# Editing a Minibinder for a GDYXXLXY Domain-Containing Protein

The target is a GDYXXLXY domain-containing protein from *Paenochrobactrum*, possibly a single domain of it: MKMSAKYLYGAAVVTALLQTGVLFAGIEKRAQILRYGQDIVVQTSRVDPRDLMRGDYVILGYDFSEFAQSAVKDATDDYSGDVYVAVKKGDDGLWHMSRASIKPFDDLSADEVQIKGETVYPIWLQSGGNVRLRFGVERYYVPEGEGLAIEGELSENNITAILAVSKEGIAQIKALQNKGAKMYQEPLY

The starting design is a 65-residue minibinder: SEELEILRFLLKIMKENEEKLKKFEKRQFPEPSSSEEKKEKKFYEELLKISEFVIKRVEEYLEEN

Backbone model:
């Protein structure tokens, strides 16, 4: 069925405006975190090889992604949901986990930043094991063919990440560094 | 005609925006983990489907005229 030229013009204009609006909103949301968030620098590590699957991104491990369940304040058995992790800048210039809770912290010190994570599986207090969290900064896309070299540097603990963290605890990867030198910078665009 | 040139301009914009939307979706939602992320990813996918439909109709019209 052939559309009238007027309806086709209208559809094209509406589509272009909608595409533009959605792009702008998404880019601006991310850009606000990158511009106005608190920057932290964190050590990354290679994730267990059984979890590796892709050649066009790397999987970044963090020390605050897995730790003892007993460290999660106010955790209850069978809990699934948000877990907030407070990190502090150490003498090495890297930020490390200090404490965790299922509720946002209302008593953060000036040298603490909280990051909002989500449980990968429910907390089972009886197991005595670890909690595992995701923060949305576990995957980083790299040019094709560069993944293996980066994973080698990850295994040697040479990769750190600069994360921008919003007041709400939402993190974005701002840059990756190899031995302190930036190797990838996230565009706002 | 001028109407056809405007439509060619809109087609260019829609195609460029579609490419940007695909890159943004892949980067932001490679494997969504929450119901909110899954809804957001689905929204982008539906917008891409609508975009491809309109682009195809504009291309067909331009080939006929």
């Amino acid at each position: 069925m052939k559309m009238s030229a007027k309806y086709l013009y209208g559809a094209a204009v509406v589509t272009a405006l909608l595409q533009t609006g959605v792009l702008f909103a998404g880019i601006e949301k991310r850009a606000q975190i990158l511009r106005y968030g608190q920057d932290i620098v964190v050590q990354t590590s290679r994730v267990d090889p059984r979890d590796l699957m892709r050649g066009d991104y790397v999987i970044l491990g963090y020390d605050f992604s897995e730790f003892a369940q007993s460290a999660v304040k106010d955790a209850t058995d069978d809990y699934s949901g948000d877990v907030y992790v407070a990190v502090k800048k150490g003498d090495d210039g890297l930020w490390h986990m200090s404490r965790a809770s299922i509720k946002p912290f209302d008593d953060l010190s000036a040298d603490e930043v909280q990051i909002k994570g989500e449980t990968v599986y429910p907390i089972w207090l009886q197991s005595g094991g670890n909690v595992r969290l995701r923060f949305g900064v576990e995957r980083y896309y790299v040019p094709e063919g560069e993944g293996l070299a980066i994973e080698g540097e990850l295994s040697e603990n040479n990769i750190t990440a600069i994360l921008a963290v919003s007041k709400e605890g939402i993190a974005q990867i701002k840059a990756l560094q190899n031995k302190g030198a930036k190797m990838y910078q996230e565009p706002l665009y | 005609s001028e109407e056809l040139e405007i439509l060619r301009f809109l087609l260019k914009i829609m195609k460029e925006n579609e490419e940007k939307l695909k890159k943004f979706e892949k980067r932001q939602f490679p494997e969504p983990s929450s119901s909110e992320e899954k809804k957001e990813k689905k929204f982008y996918e539906e917008l891409l489907k609508i975009s491809e439909f309109v682009i195809k109709r504009v291309e067909e019209y331009l080939e006929e005229n």

The binder's two helices lie along a largely nonpolar helical stretch of the target, from about Ala5 to Arg30. The loop between them reaches a more polar patch around target Arg134, Arg139 and Tyr141. Nothing here is measured in a laboratory: the structures are predicted, and each outcome is a computed judgement of the interface.

Each candidate is made from the incumbent, the best design at that point, and compared with it. Residues belong to the binder unless marked as the target's.

## 1. Leu7→Phe and Met14→Gln

With Leu7→Phe and Met14→Gln, the candidate scores below the incumbent and is dropped. Phe7 adds target Leu8 to its contact with target Tyr9. Met14 lies against target Ala12, Thr15, Ala16 and Gln19, whereas Gln14 keeps only the first contact and a backbone hydrogen bond to the last. A polar amide plausibly suits this surface less than methionine, though neither edit is isolated.

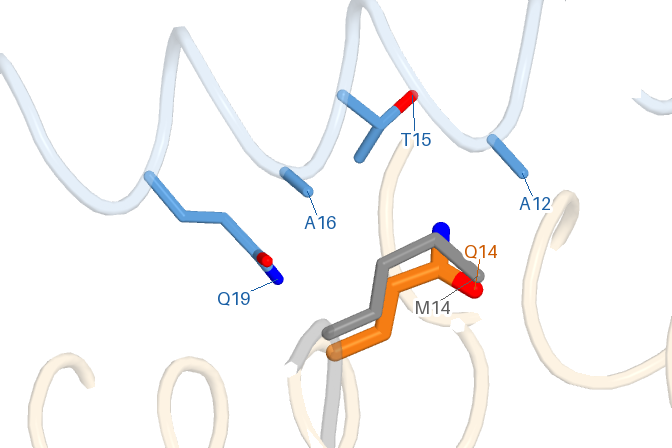
Met14→Gln beside target Ala12, Thr15, Ala16 and Gln19, with the old side chain gray, the new one orange and the target's residues blue. Each close-up shows one of several predicted models, with close polar atoms joined by dashes; the description keeps to bonds found in a majority of the models.

## 2. Lys26→Pro, Pro30→Gly and Arg57→Gln

Lys26→Pro, Pro30→Gly and Arg57→Gln leave the candidate level with the incumbent, which stays. Proline gives up Lys26's salt bridge to target Asp56 and its contact with target Tyr141. Position 30 remains peripheral, while Gln57 gains a hydrogen bond to the backbone of target Met1. Either the salt bridge matters little or its loss is offset.

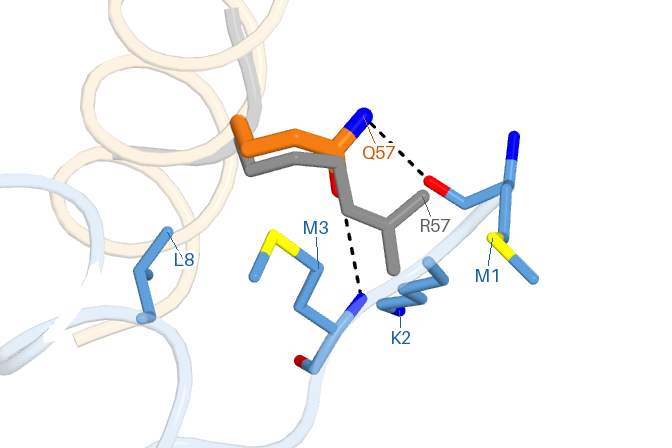
Arg57→Gln near target Met1, Lys2, Met3 and Leu8, with the old binder laid onto the new pose.

## 3. Leu7→Met, Leu21→Tyr and Arg57→Glu

The combination of Leu7→Met, Leu21→Tyr and Arg57→Glu scores about the same as the incumbent and is set aside. Met7 reaches target Leu8 as well as Tyr9. Leu21 rests against target Gln19 and Leu23, but the bulkier tyrosine only grazes the latter. Position 57 makes little contact with either charge, which may explain why reversal is tolerated.

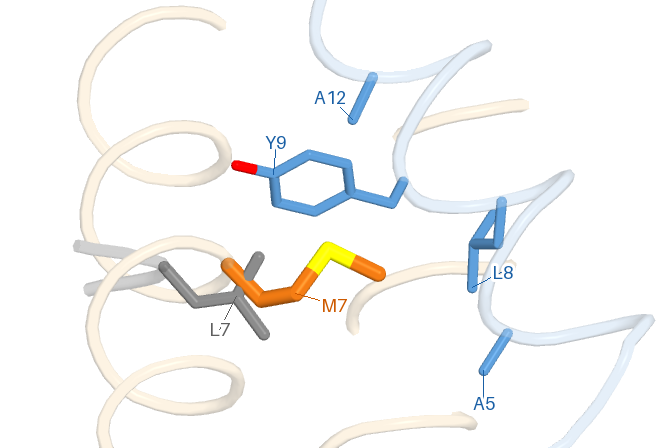
Leu7→Met among target Ala5, Leu8, Tyr9 and Ala12.

## 4. Glu3→Ala, Ser33→Asp and Arg57→Gln

Glu3→Ala, Ser33→Asp and Arg57→Gln make no appreciable difference, so the incumbent remains. Ala3 settles against target Tyr9 as Ile6 loses that contact. Asp33 stays beside target Arg134, now hydrogen-bonding through the backbone, but forms no salt bridge despite its complementary charge. Gln57 remains marginal.

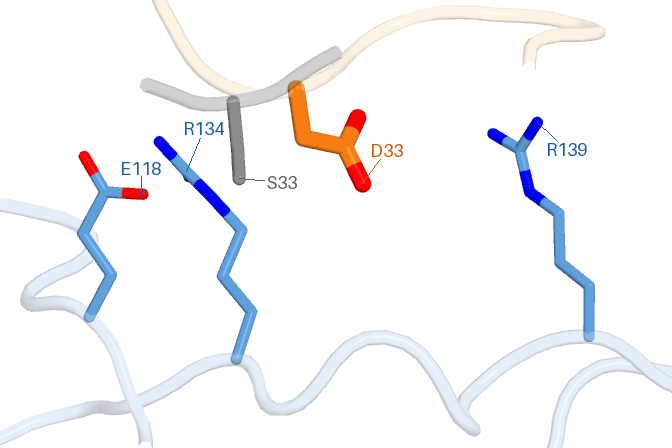
Ser33→Asp near target Glu118, Arg134 and Arg139.

## 5. Leu7→Tyr and Lys26→Val

A candidate carrying Leu7→Tyr and Lys26→Val ties with the incumbent and is not kept. Tyr7 extends the leucine's contact to target Leu8 and hydrogen-bonds to the backbone of target Ala5 and Tyr9. Val26 retains target Tyr141 but cannot pair with target Asp56. That salt bridge again appears dispensable.

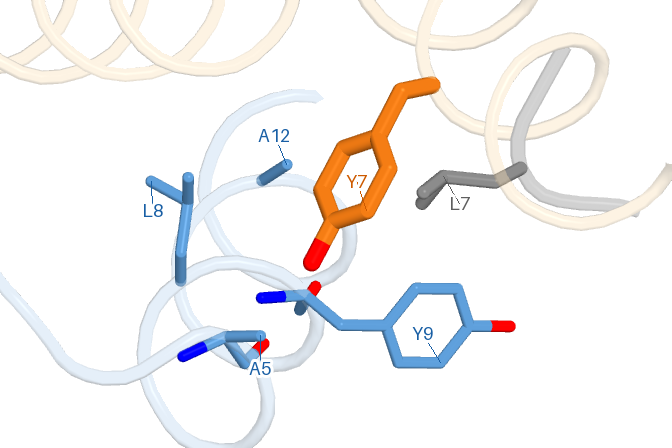
Leu7→Tyr beside target Ala5, Leu8, Tyr9 and Ala12.

## 6. Arg27→Lys and Phe43→Met

Arg27→Lys with Phe43→Met scores above the incumbent, and both edits are carried forward. Like the arginine, Lys27 forms a salt bridge with target Glu186 and sits near the like charge of target Arg30. Met43 makes less contact with target Val22 than the phenylalanine does. These contacts do not explain the gain.

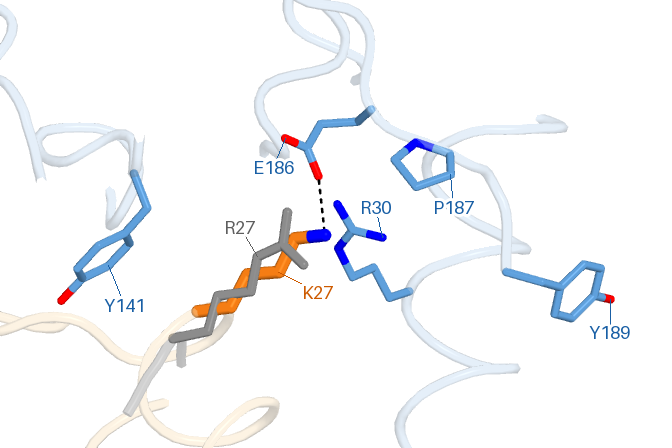
Arg27→Lys among target Arg30, Tyr141, Glu186 and Tyr189.

## 7. Glu18→Asp and Pro32→Ala

After Glu18→Asp and Pro32→Ala, the candidate is on a par with the incumbent, which is retained. The shorter Asp18 gains a hydrogen bond to target Gln19 while Ser51 loses its own, so one partner may simply replace another. Position 32 only brushes target Arg134 as either proline or alanine.

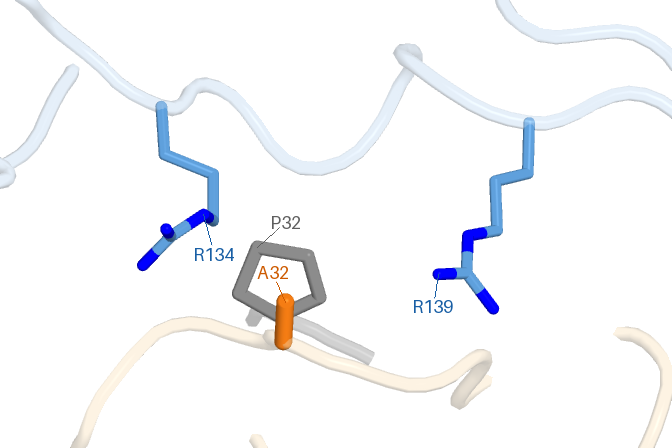
Pro32→Ala near target Arg134 and Arg139.

## 8. Lys20→Ala, Pro30→Gly and Ser34→Thr

Together, Lys20→Ala, Pro30→Gly and Ser34→Thr score above the incumbent and become part of the design. Ser34 hardly reaches target Glu118, whereas threonine, with its extra methyl group, nestles against target Glu118 and Arg134. Ala20 largely withdraws from target Leu23, which Phe24 now contacts, and Gly30 has less contact with target Arg139 than the proline. Closer loop packing is a plausible cause, but the credit cannot be divided.

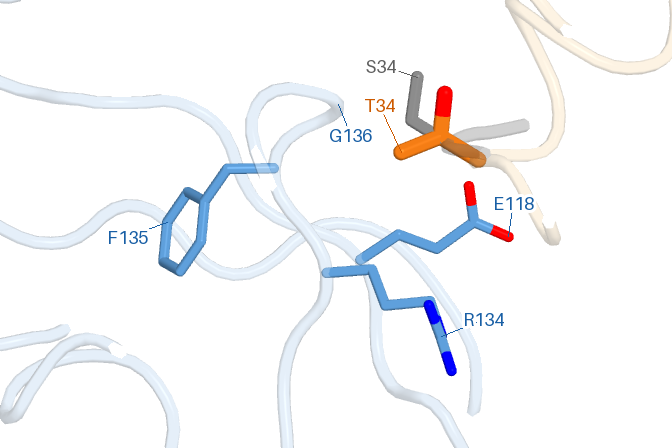
Ser34→Thr beside target Glu118, Arg134, Phe135 and Gly136.

## 9. Met14→Glu, Ser35→His and Glu64→Asp

Met14→Glu, Ser35→His and Glu64→Asp put the candidate far below the incumbent, and all are discarded. Glu14 loses target Gln19, hydrogen-bonds to the backbone of target Ala16, and places a charge on a largely nonpolar surface, which is probably costly. His35 keeps a backbone hydrogen bond to target Glu118 but trades the serine's side-chain bond for packing. Position 64 stays peripheral.

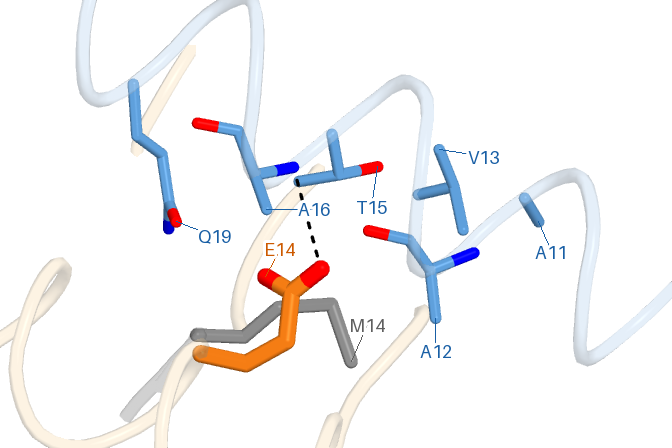
Met14→Glu against target Ala12, Thr15, Ala16 and Gln19.

## 10. Phe24→Leu and Glu36→Asp

With Phe24→Leu and Glu36→Asp, the design scores below the incumbent, which stands. The phenylalanine ring covers target Leu23, Gly26 and Ile27, while leucine only skims the first two. Gln28 also loses its hydrogen bond to target Arg30. Asp36 gains a salt bridge with target Lys116, apparently too little to compensate.

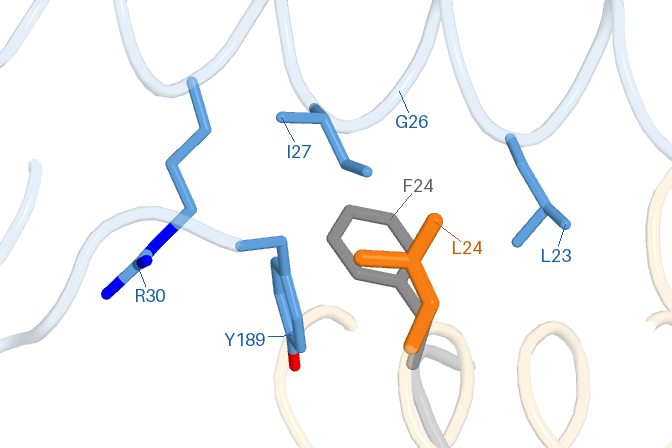
Phe24→Leu near target Leu23, Gly26, Ile27 and Arg30.

## 11. Leu7→Tyr, Ser51→Gly and Tyr61→His

Leu7→Tyr, Ser51→Gly and Tyr61→His score much as the incumbent does and are not adopted. Tyr7 again hydrogen-bonds to the backbone of target Ala5 and Tyr9. Gly51 gives up the serine's bond to target Gln19, which Glu18 takes over, and His61 keeps target Leu8 but loses target Ala5. Gains and losses may cancel.

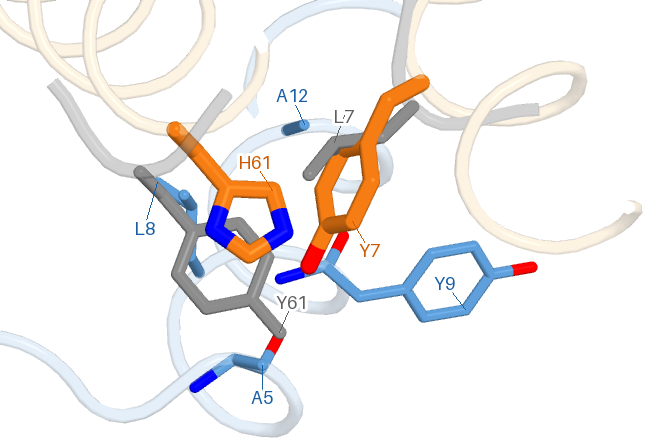
Leu7→Tyr and Tyr61→His around target Ala5, Leu8, Tyr9 and Ala12.

## 12. Gln28→His

Gln28→His scores far above the incumbent and replaces it. Histidine preserves the glutamine's hydrogen bond to target Arg30, adds packing against that residue, and gains a backbone hydrogen bond to target Arg139. Nearby, Phe24 reaches target Arg30, Glu31 makes a backbone hydrogen bond with target Tyr57, and Pro32 meets target Ile59. This lone edit earns the credit, probably because a flat, polar ring can both bond to and lie against arginine, helping to seat the loop.

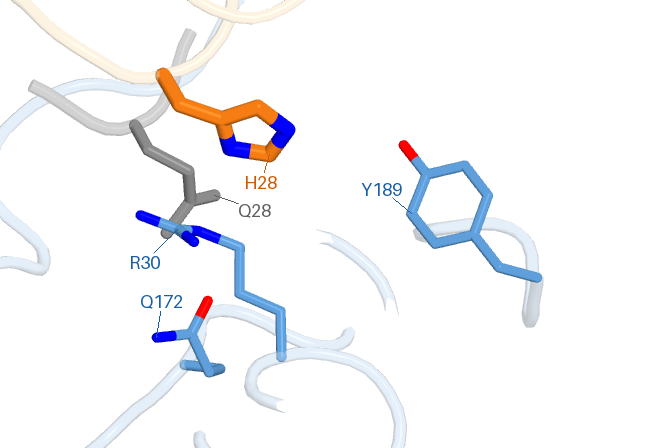
Gln28→His near target Arg30, Gln172 and Tyr189.

## 13. Met14→Glu and Phe29→Leu

The pair Met14→Glu and Phe29→Leu scores below the incumbent and is dropped. Glu14 keeps most of the methionine's contacts but no longer lies against target Gln19. Leu29 loses the phenylalanine's backbone hydrogen bond to target Tyr141, and His28 loses its bonds to target Arg30 and Arg139. Either the charge at position 14 or the disturbed loop could be responsible.

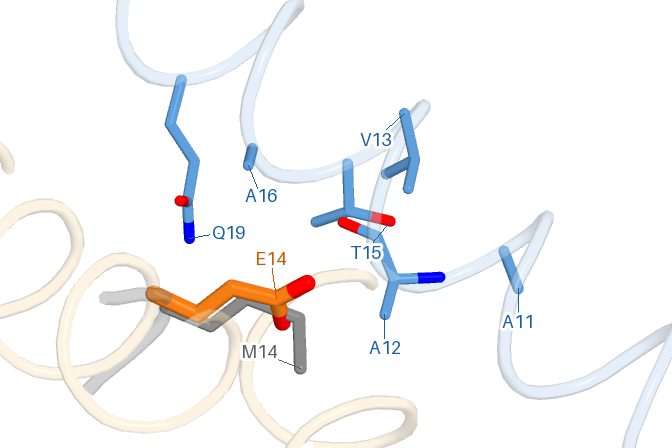
Met14→Glu beside target Ala12, Thr15, Ala16 and Gln19.

## 14. Ser33→Thr and Glu40→Leu

Combining Ser33→Thr with Glu40→Leu scores far below the incumbent, so neither is kept. Thr33 engages more than the serine, resting on target Arg134 and hydrogen-bonding to target Glu138. Leu40, however, forfeits the glutamate's salt bridges with target Lys29 and Arg30 and finds no lasting partner. His28 also loses its backbone bond to target Arg139.

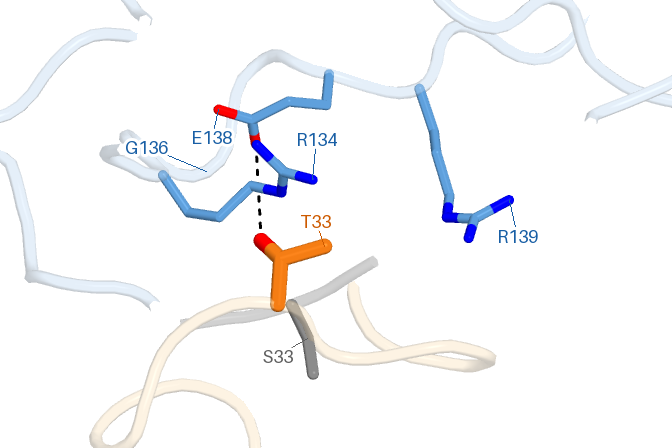
Ser33→Thr near target Arg134, Gly136, Glu138 and Arg139.

## 15. Glu40→Leu

On its own, Glu40→Leu scores below the incumbent and is discarded. Both salt bridges disappear again, suggesting that this basic patch of the target calls for an acidic partner. The drop is smaller than in the previous candidate, so Thr33 seems to add a cost alongside Leu40 despite its extra contacts.

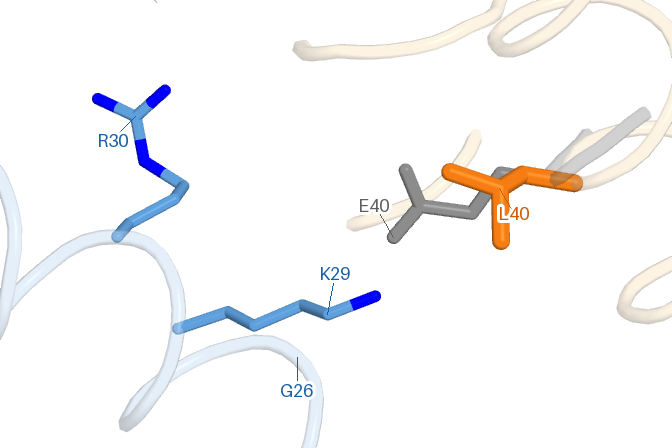
Glu40→Leu facing target Gly26, Lys29 and Arg30.

## 16. Glu37→Val and Leu47→Met

Glu37→Val and Leu47→Met score below the incumbent, which holds. Valine relieves the like-charge approach to target Glu138 but sacrifices a salt bridge with target Arg139. Met47 keeps the leucine's contacts with target Leu18 and Val22 and adds target Gln19. The lost charge pair is the likelier cause, although the edits are not separated.

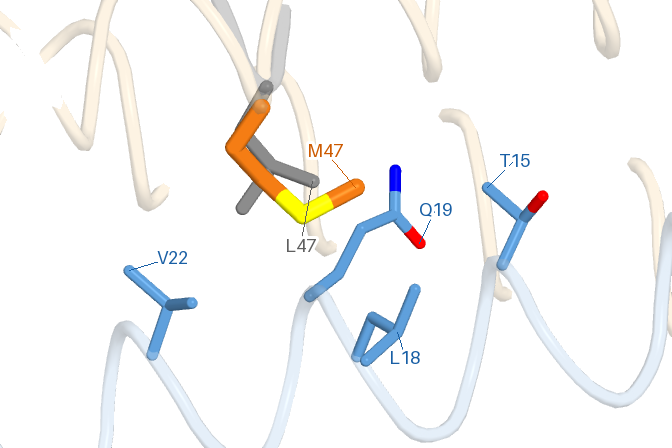
Leu47→Met beside target Thr15, Leu18, Gln19 and Val22.

## The resulting design

The best design overall is candidate 12, which carries Lys20→Ala, Arg27→Lys, Gln28→His, Pro30→Gly, Ser34→Thr and Phe43→Met. It scores far above the start, and its interface is predicted with confidence.

Its sequence is: SEELEILRFLLKIMKENEEALKKFEKKHFGEPSTSEEKKEKKMYEELLKISEFVIKRVEEYLEEN

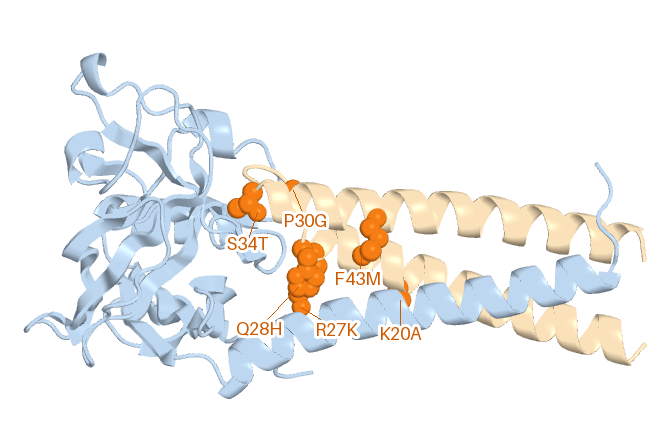
The whole final complex, with the target pale blue, the binder pale orange and the side chains that differ from the start as orange spheres.

## What the predictions favor

Along the target's helical stretch, the predictions favor nonpolar cover: Leu10 and Met14 around target Ala12, Phe24 over target Leu23 to Ile27, and Tyr44 and Leu47 against target Val22. Every candidate with a polar or acidic residue at position 14, or a smaller one at 24, scores lower, though always with other edits present.

Around target Arg30 and Arg139, they favor polar complementarity. The firmest evidence, from single edits, supports histidine at 28 and glutamate at 40. Glu37 against target Arg139, Lys27 against target Glu186, and the small hydroxyl residues Thr34 and Ser35 against target Glu118 have less direct support. Positions 26 and 57 appear permissive, as, less clearly, does 7.

The changes to avoid are charge on the nonpolar surface, aliphatic replacements for the acids facing the target's basic residues, and disturbance of the loop's hydrogen bonds. An added contact does not by itself imply stronger predicted binding.